# A nanobody against a Comamonadaceae MarR-type domain

The target is the HTH marR-type domain-containing protein from Comamonadaceae, possibly one domain of it. MarR-type domains occur in bacterial transcription regulators that bind DNA. The binder is a nanobody.

Target: MPNPDSTVRQLAALEQCLQISASHARIQRVLDEELGTYHGLSYSDFILLTRLLRADNQRLQVSALVPTMGVQASAVVRQLLPLEKTGWLQRDTQPAADGKRYVRLRPAGMGRLNEATQTVQQACAALV

Starting nanobody: QVQLVESGGGLVQAGGSLRLSCAASGRAVGSPIMAWFRQAPGKEREFVAAVVILKGTSYADSVKGRFTISRDNAKNTVFLQMNSLKPEDTAVYYCAATSGAYDISDPSEYDYWGQGTQVTVSS

Backbone model:
């Protein structure tokens, strides 16, 4: 049997996870709606493109997106496919000299993020 | 049509400060990437600083800690605050803007350029 102090800490940790999950769900619902309505973007796509924008030379290993997106690598790859078709990003077809596969934000993707910036900033200001 | 206009250049003693301004108009308004470049006589145009939507600011190593780029979206203006100026900072300073770039330090990726403003730092 765990001691009472560890049980209290485990229950408090659970409550914090539930609160974070609820906050995330509300933010995702609002931003998915706003981005979808005005820009044809999901919040998940916005997050992925922003991570690329913030990377050195707007370029990342595909594996570096896994922690950011919080999903399995296969799900990241599936998300990248339609985004590549839009011309917003480009995946390497061959591994780089270091043996790793990279993805890079293209100028058209930067433009899409630029169009969405005011919408996201205003929606986020209203949420916090 | 001129879509970027720099101002604030001049003569200053070493150790002094200057503040450059770049006003955007026309198609340069709202560019996601705005930057400052400089060119000394007989040298290639070199990157100084950039501001990028959703990312922030970037600086050339030679100016880091001394120069600060900022942007006022309401006025469509980008500023370069230059402190602790050195004679090596003497150059024509250019404002530039682009809708997208793979390498923000590469002048060939910028669509719009100002005419430049002279900064001269005397010893």
């Amino acid at each position: 049997m765990p001691n009472p102090d560890s049980t209290v800490r485990q229950l408090a940790a659970l409550e914090q996870c539930l609160q974070i999950s609820a906050s995330h769900a509300r933010i995702q619902r609002v931003l998915d709606e706003e981005l979808g309505t005005y820009h044809g973007l999901s919040y998940s796509d916005f997050i992925l493109l922003t991570r690329l924008l913030r990377a050195d030379n707007q370029r990342l290993q595909v594996s570096a997106l896994v922690p950011t997106m919080g999903v399995q690598a296969s799900a990241v790859v599936r998300q990248l496919l339609p985004l590549e078709k839009t011309g917003w990003l480009q995946r390497d077809t061959q591994p780089a000299a270091d043996g790793k596969r990279y993805v890079r934000l293209r100028p058209a993707g930067m433009g899409r993020l630029n169009e969405a910036t005011q919408t996201v900033q205003q929606a986020c200001a209203a949420l916090v | 049509q001129v879509q970027l206009v720099e101002s604030g250049g001049g003569l200053v003693q070493a150790g002094g400060s200057l503040r450059l301004s770049c006003a955007a108009s026309g198609r340069a308004v709202g560019s996601p990437i705005m930057a400052w470049f400089r060119q000394a006589p007989g040298k290639e145009r070199e990157f100084v600083a950039a501001v990028v939507i959703l990312k922030g600011t970037s600086y050339a190593d030679s100016v880091k800690g001394r120069f600060t780029i900022s942007r006022d979206n309401a006025k469509n203006t980008v500023f370069l605050q230059m402190n602790s100026l050195k004679p090596e900072d003497t150059a024509v300073y250019y404002c530039a803007a682009t809708s997208g770039a793979y390498d923000i330090s590469d002048p060939s990726e910028y669509d719009y350029w100002g005419q430049g403003t002279q900064v001269t730092v005397s010893s």

Residues are numbered sequentially along each chain, so nanobody numbers do not follow an antibody scheme. Every structure and every binding outcome here is a computer prediction, not a measurement.

## The site

The starting nanobody sits mostly on helical residues of the target. From CDR1, Pro32 rests on target Met110 and Asn114, Ile33 touches Met110, and the backbone of Gly30 hydrogen-bonds to Asn114. From CDR2, Ile53 lies against Leu113 and Asn114, Leu54 meets Phe46, Leu113 and Thr117, and Lys55 lies along Leu53 and Arg54. From CDR3, Tyr102 covers Arg104, Arg106 and Pro107. This design is the first current lead.

## CDR2 residue 54 and its partners

The first design carries two changes, Pro32→Gly in CDR1 and Leu54→Glu in CDR2. It is a poorer predicted binder, and the start remains the current lead. Leu54 sits among Phe46, Leu113 and Thr117, where a negative charge probably fits badly. The model gives no reliable placement for either new residue, and the pair cannot be separated.

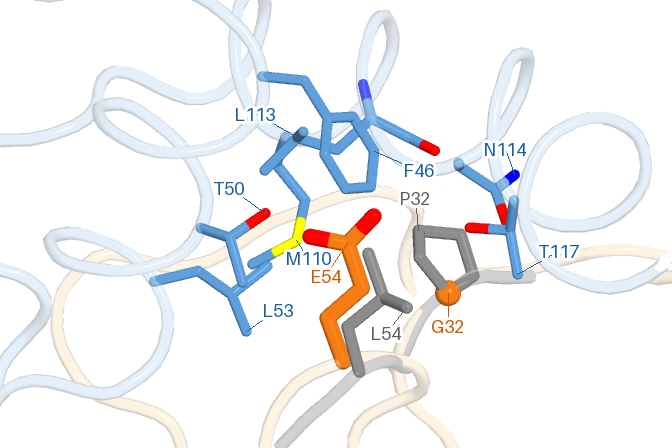
Pro32→Gly and Leu54→Glu laid onto the earlier pose, with the old side chains gray, the new ones orange and target residues such as Phe46, Met110, Leu113 and Thr117 blue. Throughout, dashed lines are the polar contacts of just the one model drawn; the description keeps to bonds found in a majority of the models.

The next design combines Leu54→Phe with Tyr102→Gly in CDR3. Predicted binding is reduced, so the lead does not change. Glycine removes the ring that covered target Arg104, Arg106 and Pro107, which may be part of the cost. Phenylalanine stays nonpolar but is larger than leucine; its own share is unknown, as the new interface is not predicted with confidence.

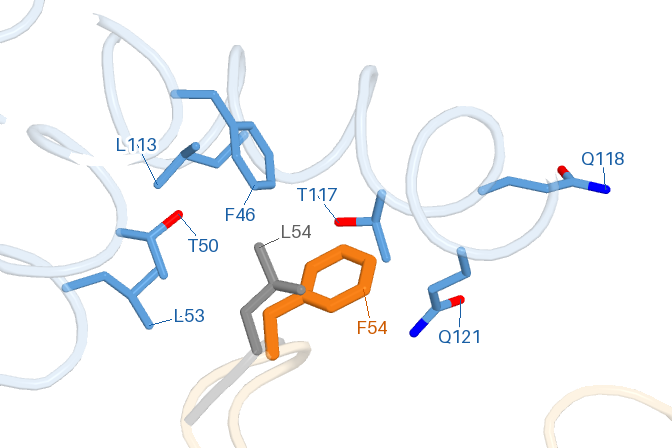
Leu54→Phe laid onto the earlier pose, near target Phe46, Leu53, Leu113 and Thr117.

## CDR3 residues 102 and 99

Tyr102→Phe comes alone. Predicted affinity is essentially unchanged, and the current lead is kept. The new ring still lies against Arg104 and Arg106, though it no longer rests on Pro107. Since only the hydroxyl is gone, the aromatic ring probably does most of this residue's work.

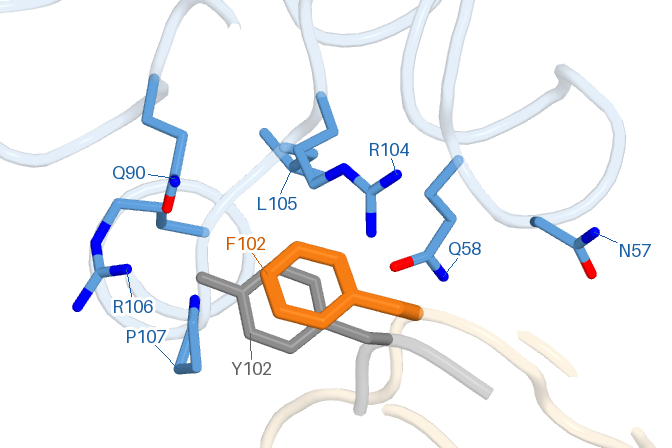
Tyr102→Phe beside target Arg104, Arg106 and Pro107.

Ser99→His, also in CDR3, makes no real difference to predicted binding and is not carried forward. Ser99 only grazes Pro107, Met110 and Gly111, and His99 has just a slight contact with Met110. Elsewhere, the backbone of binder Ala101 gains a hydrogen bond to target Gln58, without a visible benefit.

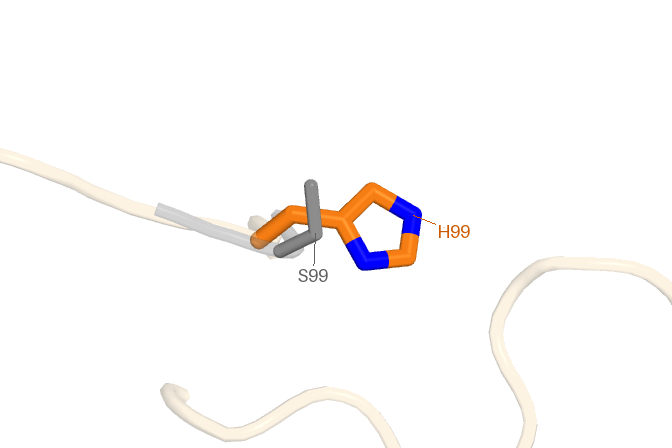
Ser99→His, with no target residue close enough to be drawn.

## CDR1 and CDR2 over Met110 and Asn114

Another design joins Pro32→Tyr and Ile53→Tyr. It is a poorer predicted binder than the current lead, which stays. Both original residues are compact and touch Asn114, with Pro32 also on Met110 and Ile53 on Leu113. Two bulky rings may be too much here, but no dependable pose shows where they go or which one matters more.

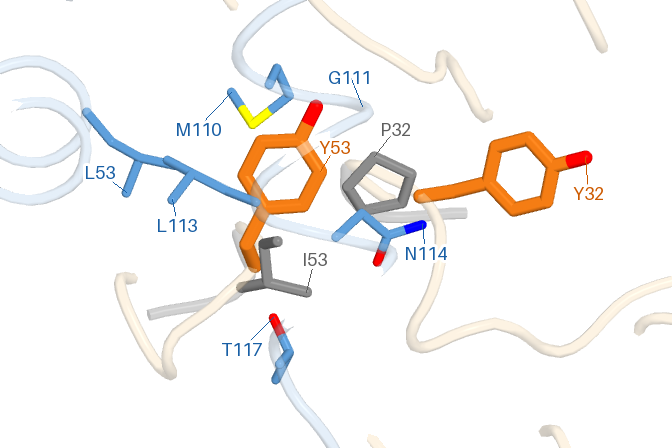
Pro32→Tyr and Ile53→Tyr laid onto the earlier pose, near target Met110, Leu113, Asn114 and Thr117.

Ile53→Met is then paired with Leu54→His. Together they are expected to hurt binding, and the lead holds. Histidine is more polar than the leucine it replaces beside Phe46 and Leu113, a likely disadvantage. Methionine remains nonpolar, and its separate effect cannot be judged.

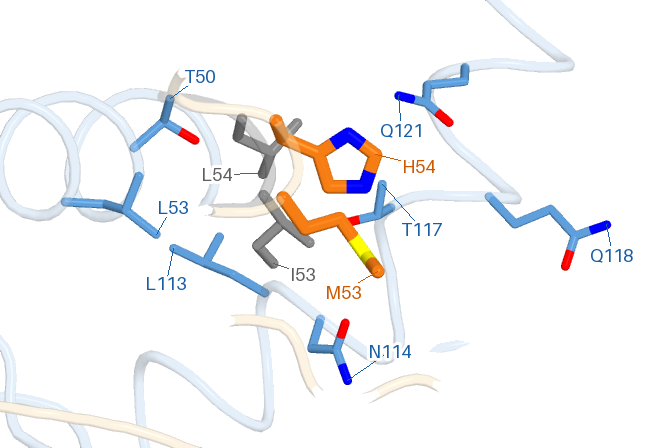
Ile53→Met and Leu54→His laid onto the earlier pose, near target Thr50, Leu113, Asn114 and Thr117.

Ile33→Phe is a single change in CDR1. Predicted affinity decreases, leaving the current lead in place. Ile33 rests on target Met110, and the larger aromatic side chain is perhaps too big for that spot. The predicted interface is too uncertain to show its new contacts.

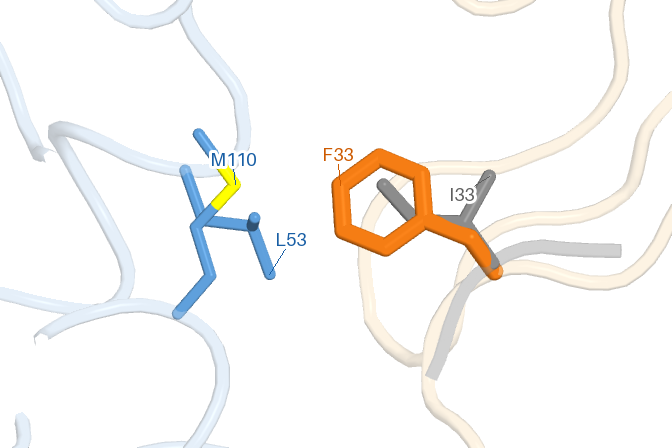
Ile33→Phe near target Leu53 and Met110.

Ile53→Leu is made along with Ile104→Ala in CDR3. The result is a poorer predicted binder, so neither change is kept. Ile53 touches Leu113 and Asn114, while Ile104 makes only a faint contact with Gln58. Leucine is as nonpolar as isoleucine and about the same size, so the contacts do not explain the loss.

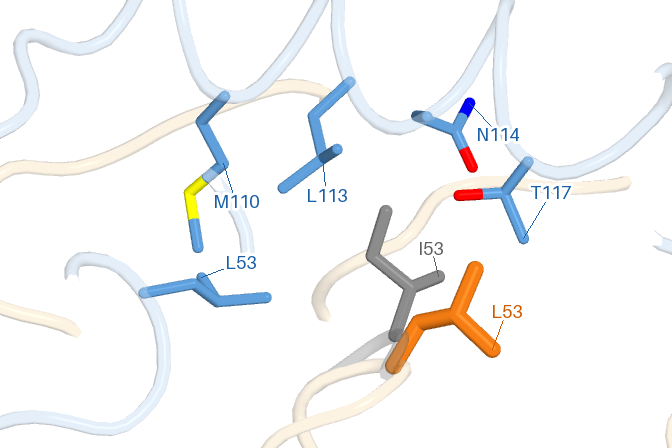
Ile53→Leu near target Met110, Leu113, Asn114 and Thr117.

## CDR1 and CDR3 at Asn114 and Arg104

Gly30→Asn in CDR1 is combined with Ser99→Arg in CDR3. This is a better predicted binder and becomes the current lead. The contacts say little about why: residue 30 keeps its backbone hydrogen bond to Asn114, and Arg99 only brushes Pro107 and Met110. Ala101 again bonds to Gln58 through its backbone, but the same gain came with Ser99→His and no improvement.

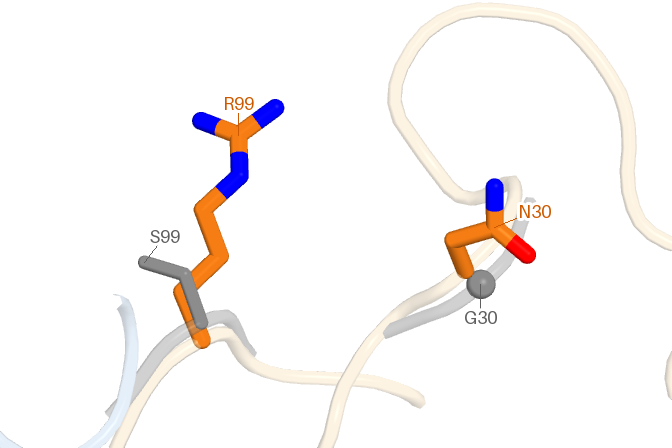
Gly30→Asn and Ser99→Arg, with no target residue close enough to be drawn.

On this new lead, Tyr102→Asp is tried alone. Predicted binding is greatly reduced, and the change is dropped. In the lead, Tyr102 rests on Arg104. Aspartate brings a charge opposite to arginine's, yet that apparently does not make up for losing the ring, in keeping with the neutral result for phenylalanine.

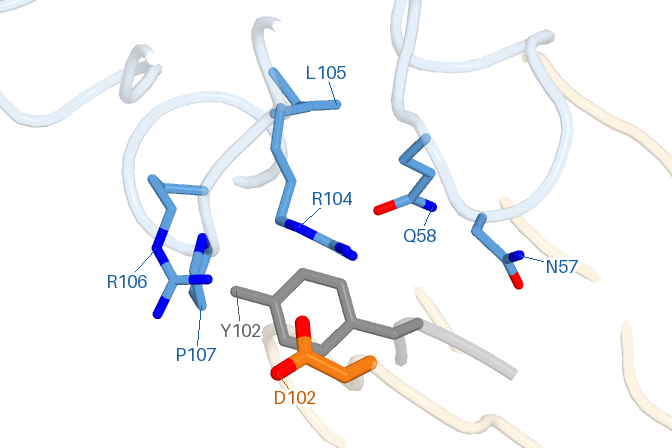
Tyr102→Asp near target Arg104, Arg106 and Pro107.

## CDR1 and CDR2 along the helical residues

Pro32→Ala is a single change in CDR1. It gives a much better predicted binder, the new current lead. Ala32 keeps the contacts with Met110 and Asn114, so a small nonpolar side chain seems to suit this spot. Elsewhere, the side chain of Lys55 gains hydrogen bonds to the backbone of target Leu53 and Ala55, and Arg99 now rests on Gly111. Whether these gains drive the improvement is not clear.

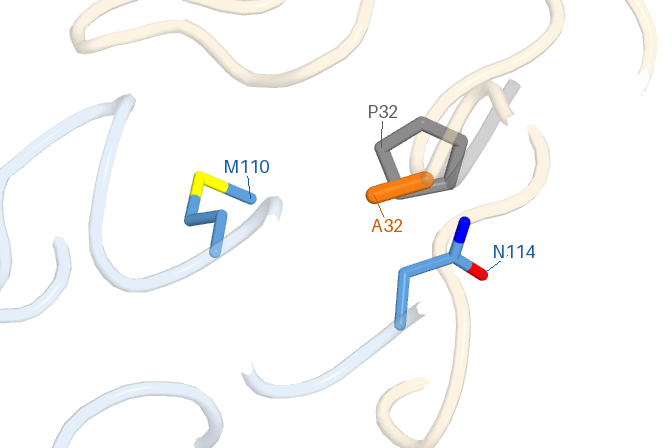
Pro32→Ala beside target Met110 and Asn114.

Lys55→Asn in CDR2 comes with Ala101→Leu in CDR3. Predicted affinity falls sharply, and the lead is unchanged. Asparagine is shorter than lysine and may not reach the Leu53 and Ala55 backbone. Ala101 has only light contact with Pro107 and Met110, and the part played by the bulkier leucine cannot be separated out.

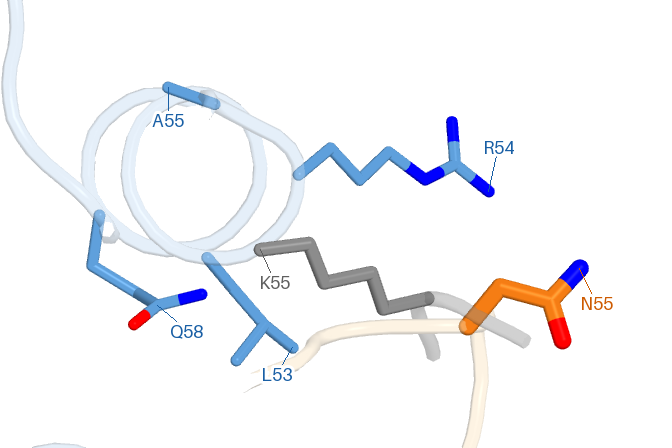
Lys55→Asn near target Leu53, Arg54, Ala55 and Gln58.

Ile53→Thr and Leu54→Phe are made together. The design is a far poorer predicted binder, so the lead stays. Ile53 now rests on Asn114, while Leu54 touches Phe46, Thr50, Leu53 and Thr117. Threonine's added polarity may be unwelcome, but phenylalanine could equally be responsible, and the model offers no firm pose to decide.

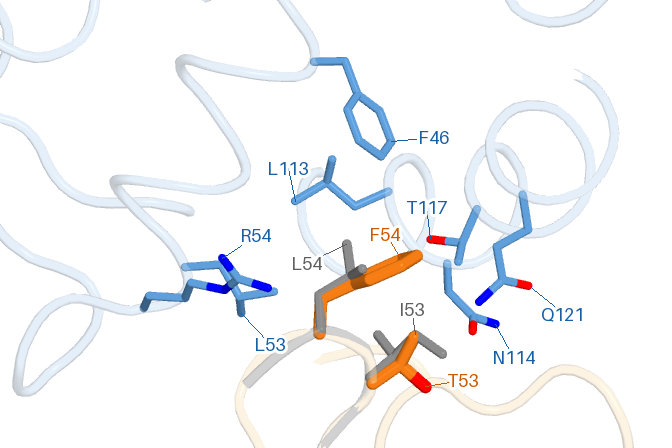
Ile53→Thr and Leu54→Phe laid onto the earlier pose, near target Phe46, Leu53, Asn114 and Thr117.

Ile33→Val and Ile53→Val trim one residue in CDR1 and one in CDR2. Predicted binding is improved, and both changes are carried forward. Val33 has a lighter contact with Met110 than Ile33 had, whereas Val53 keeps Asn114 and adds Thr117. Slightly smaller nonpolar side chains appear to fit here, though the pair does not show which change helps.

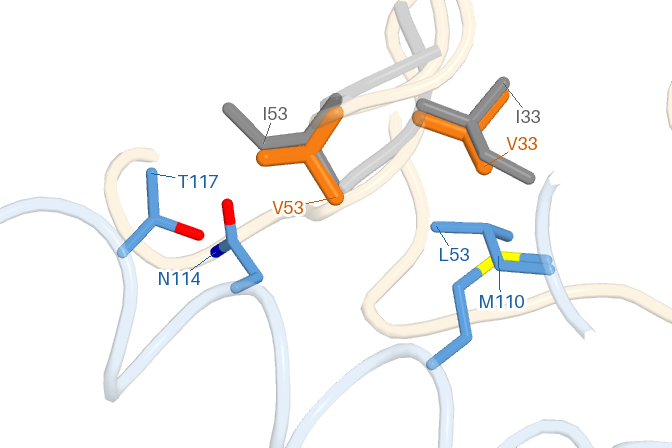
Ile33→Val and Ile53→Val near target Leu53, Met110, Asn114 and Thr117.

## CDR3 and CDR2 around Gly111 and Arg54

Arg99→Gln alters the CDR3 arginine alone. Predicted binding stays about level, and the current lead keeps its arginine. Arg99 rests on Gly111 and forms a salt bridge with Glu115, but lies close to the like-charged Arg112. Gln99 instead has a backbone-to-backbone hydrogen bond with Gly111 and another hydrogen bond to Asn114, while Lys55 loses its bond to Ala55. These gains and losses probably offset each other.

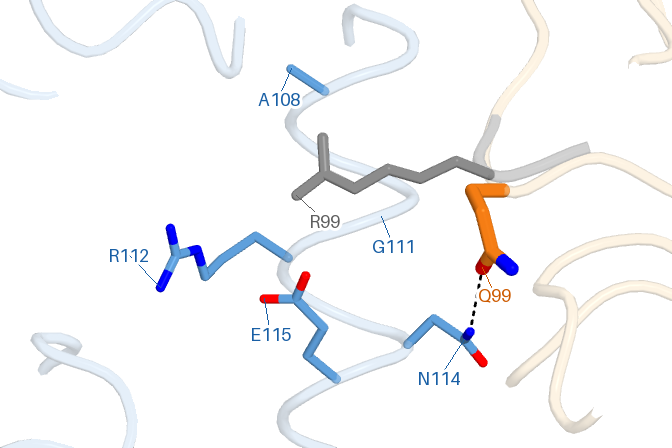
Arg99→Gln near target Gly111, Arg112, Asn114 and Glu115.

Leu54→Arg is a single change in CDR2. It is expected to hurt binding badly, and it is not kept. Leu54 lies against Phe46, Thr50, Leu113 and Thr117, none of which offers a partner for a positive charge. That mismatch is the likely reason, although the new pose itself is unreliable.

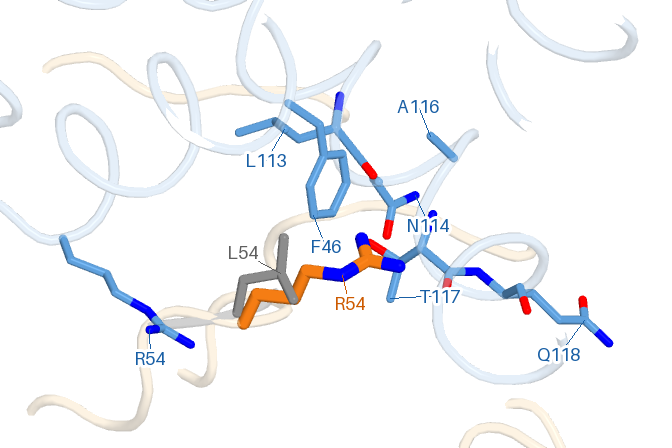
Leu54→Arg laid onto the earlier pose, near target Phe46, Arg54, Leu113 and Thr117.

Lys55→Tyr, next to it, also stands alone. It is a much poorer predicted binder, and the lead remains as it was. Tyrosine lacks the lysine amine that hydrogen-bonds to the backbone of Leu53 and Ala55, which probably accounts for much of the loss.

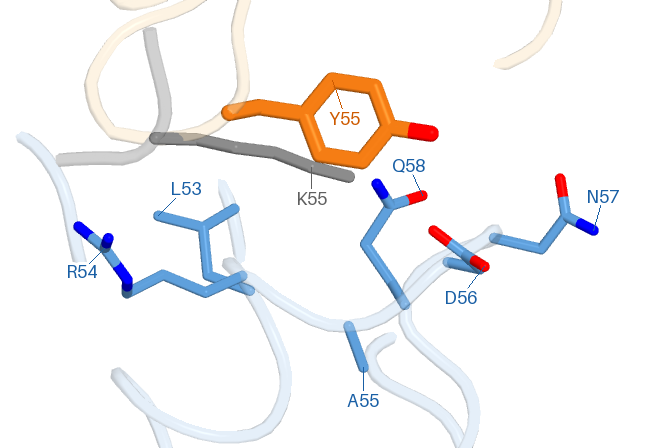
Lys55→Tyr near target Leu53, Arg54, Ala55 and Gln58.

## The best design and what the target wants

The best design overall is the lead that came from the paired valine changes. It differs from the start by Gly30→Asn, Pro32→Ala, Ile33→Val, Ile53→Val and Ser99→Arg, and is a far better predicted binder than the start.

Best nanobody: QVQLVESGGGLVQAGGSLRLSCAASGRAVNSAVMAWFRQAPGKEREFVAAVVVLKGTSYADSVKGRFTISRDNAKNTVFLQMNSLKPEDTAVYYCAATRGAYDISDPSEYDYWGQGTQVTVSS

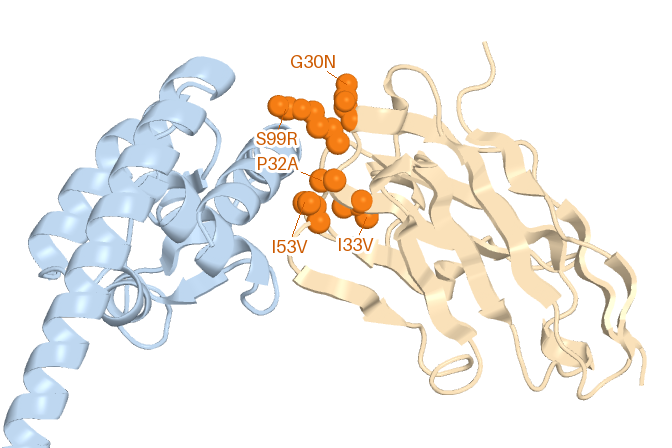
The whole final complex, with the target pale blue, the nanobody pale orange and the side chains that differ from the start shown as orange spheres.

The predictions favor a compact, nonpolar CDR1 and CDR2 surface over Met110, Asn114 and Thr117. At position 32, alanine is the clearest gain; glycine and tyrosine appear only in poorer pairs. Position 33 does not tolerate phenylalanine, and valine is acceptable there and at 53, at least when the two come together. The other replacements at 53 all arrived with second changes, so their own effects stay open.

Position 54 calls for leucine against Phe46, Thr50, Leu113 and Thr117. Arginine is clearly disfavored, while glutamate, histidine and phenylalanine failed only in company. Position 55 favors lysine, whose side chain reaches the target backbone; tyrosine is a poor substitute, and asparagine looks doubtful.

Position 102 needs an aromatic ring over Arg104 and Arg106, and aspartate should be avoided. Position 99 is more forgiving: arginine and glutamine are predicted to do about equally well there, and the benefit that arrived with Arg99 and Asn30 cannot be assigned to either one.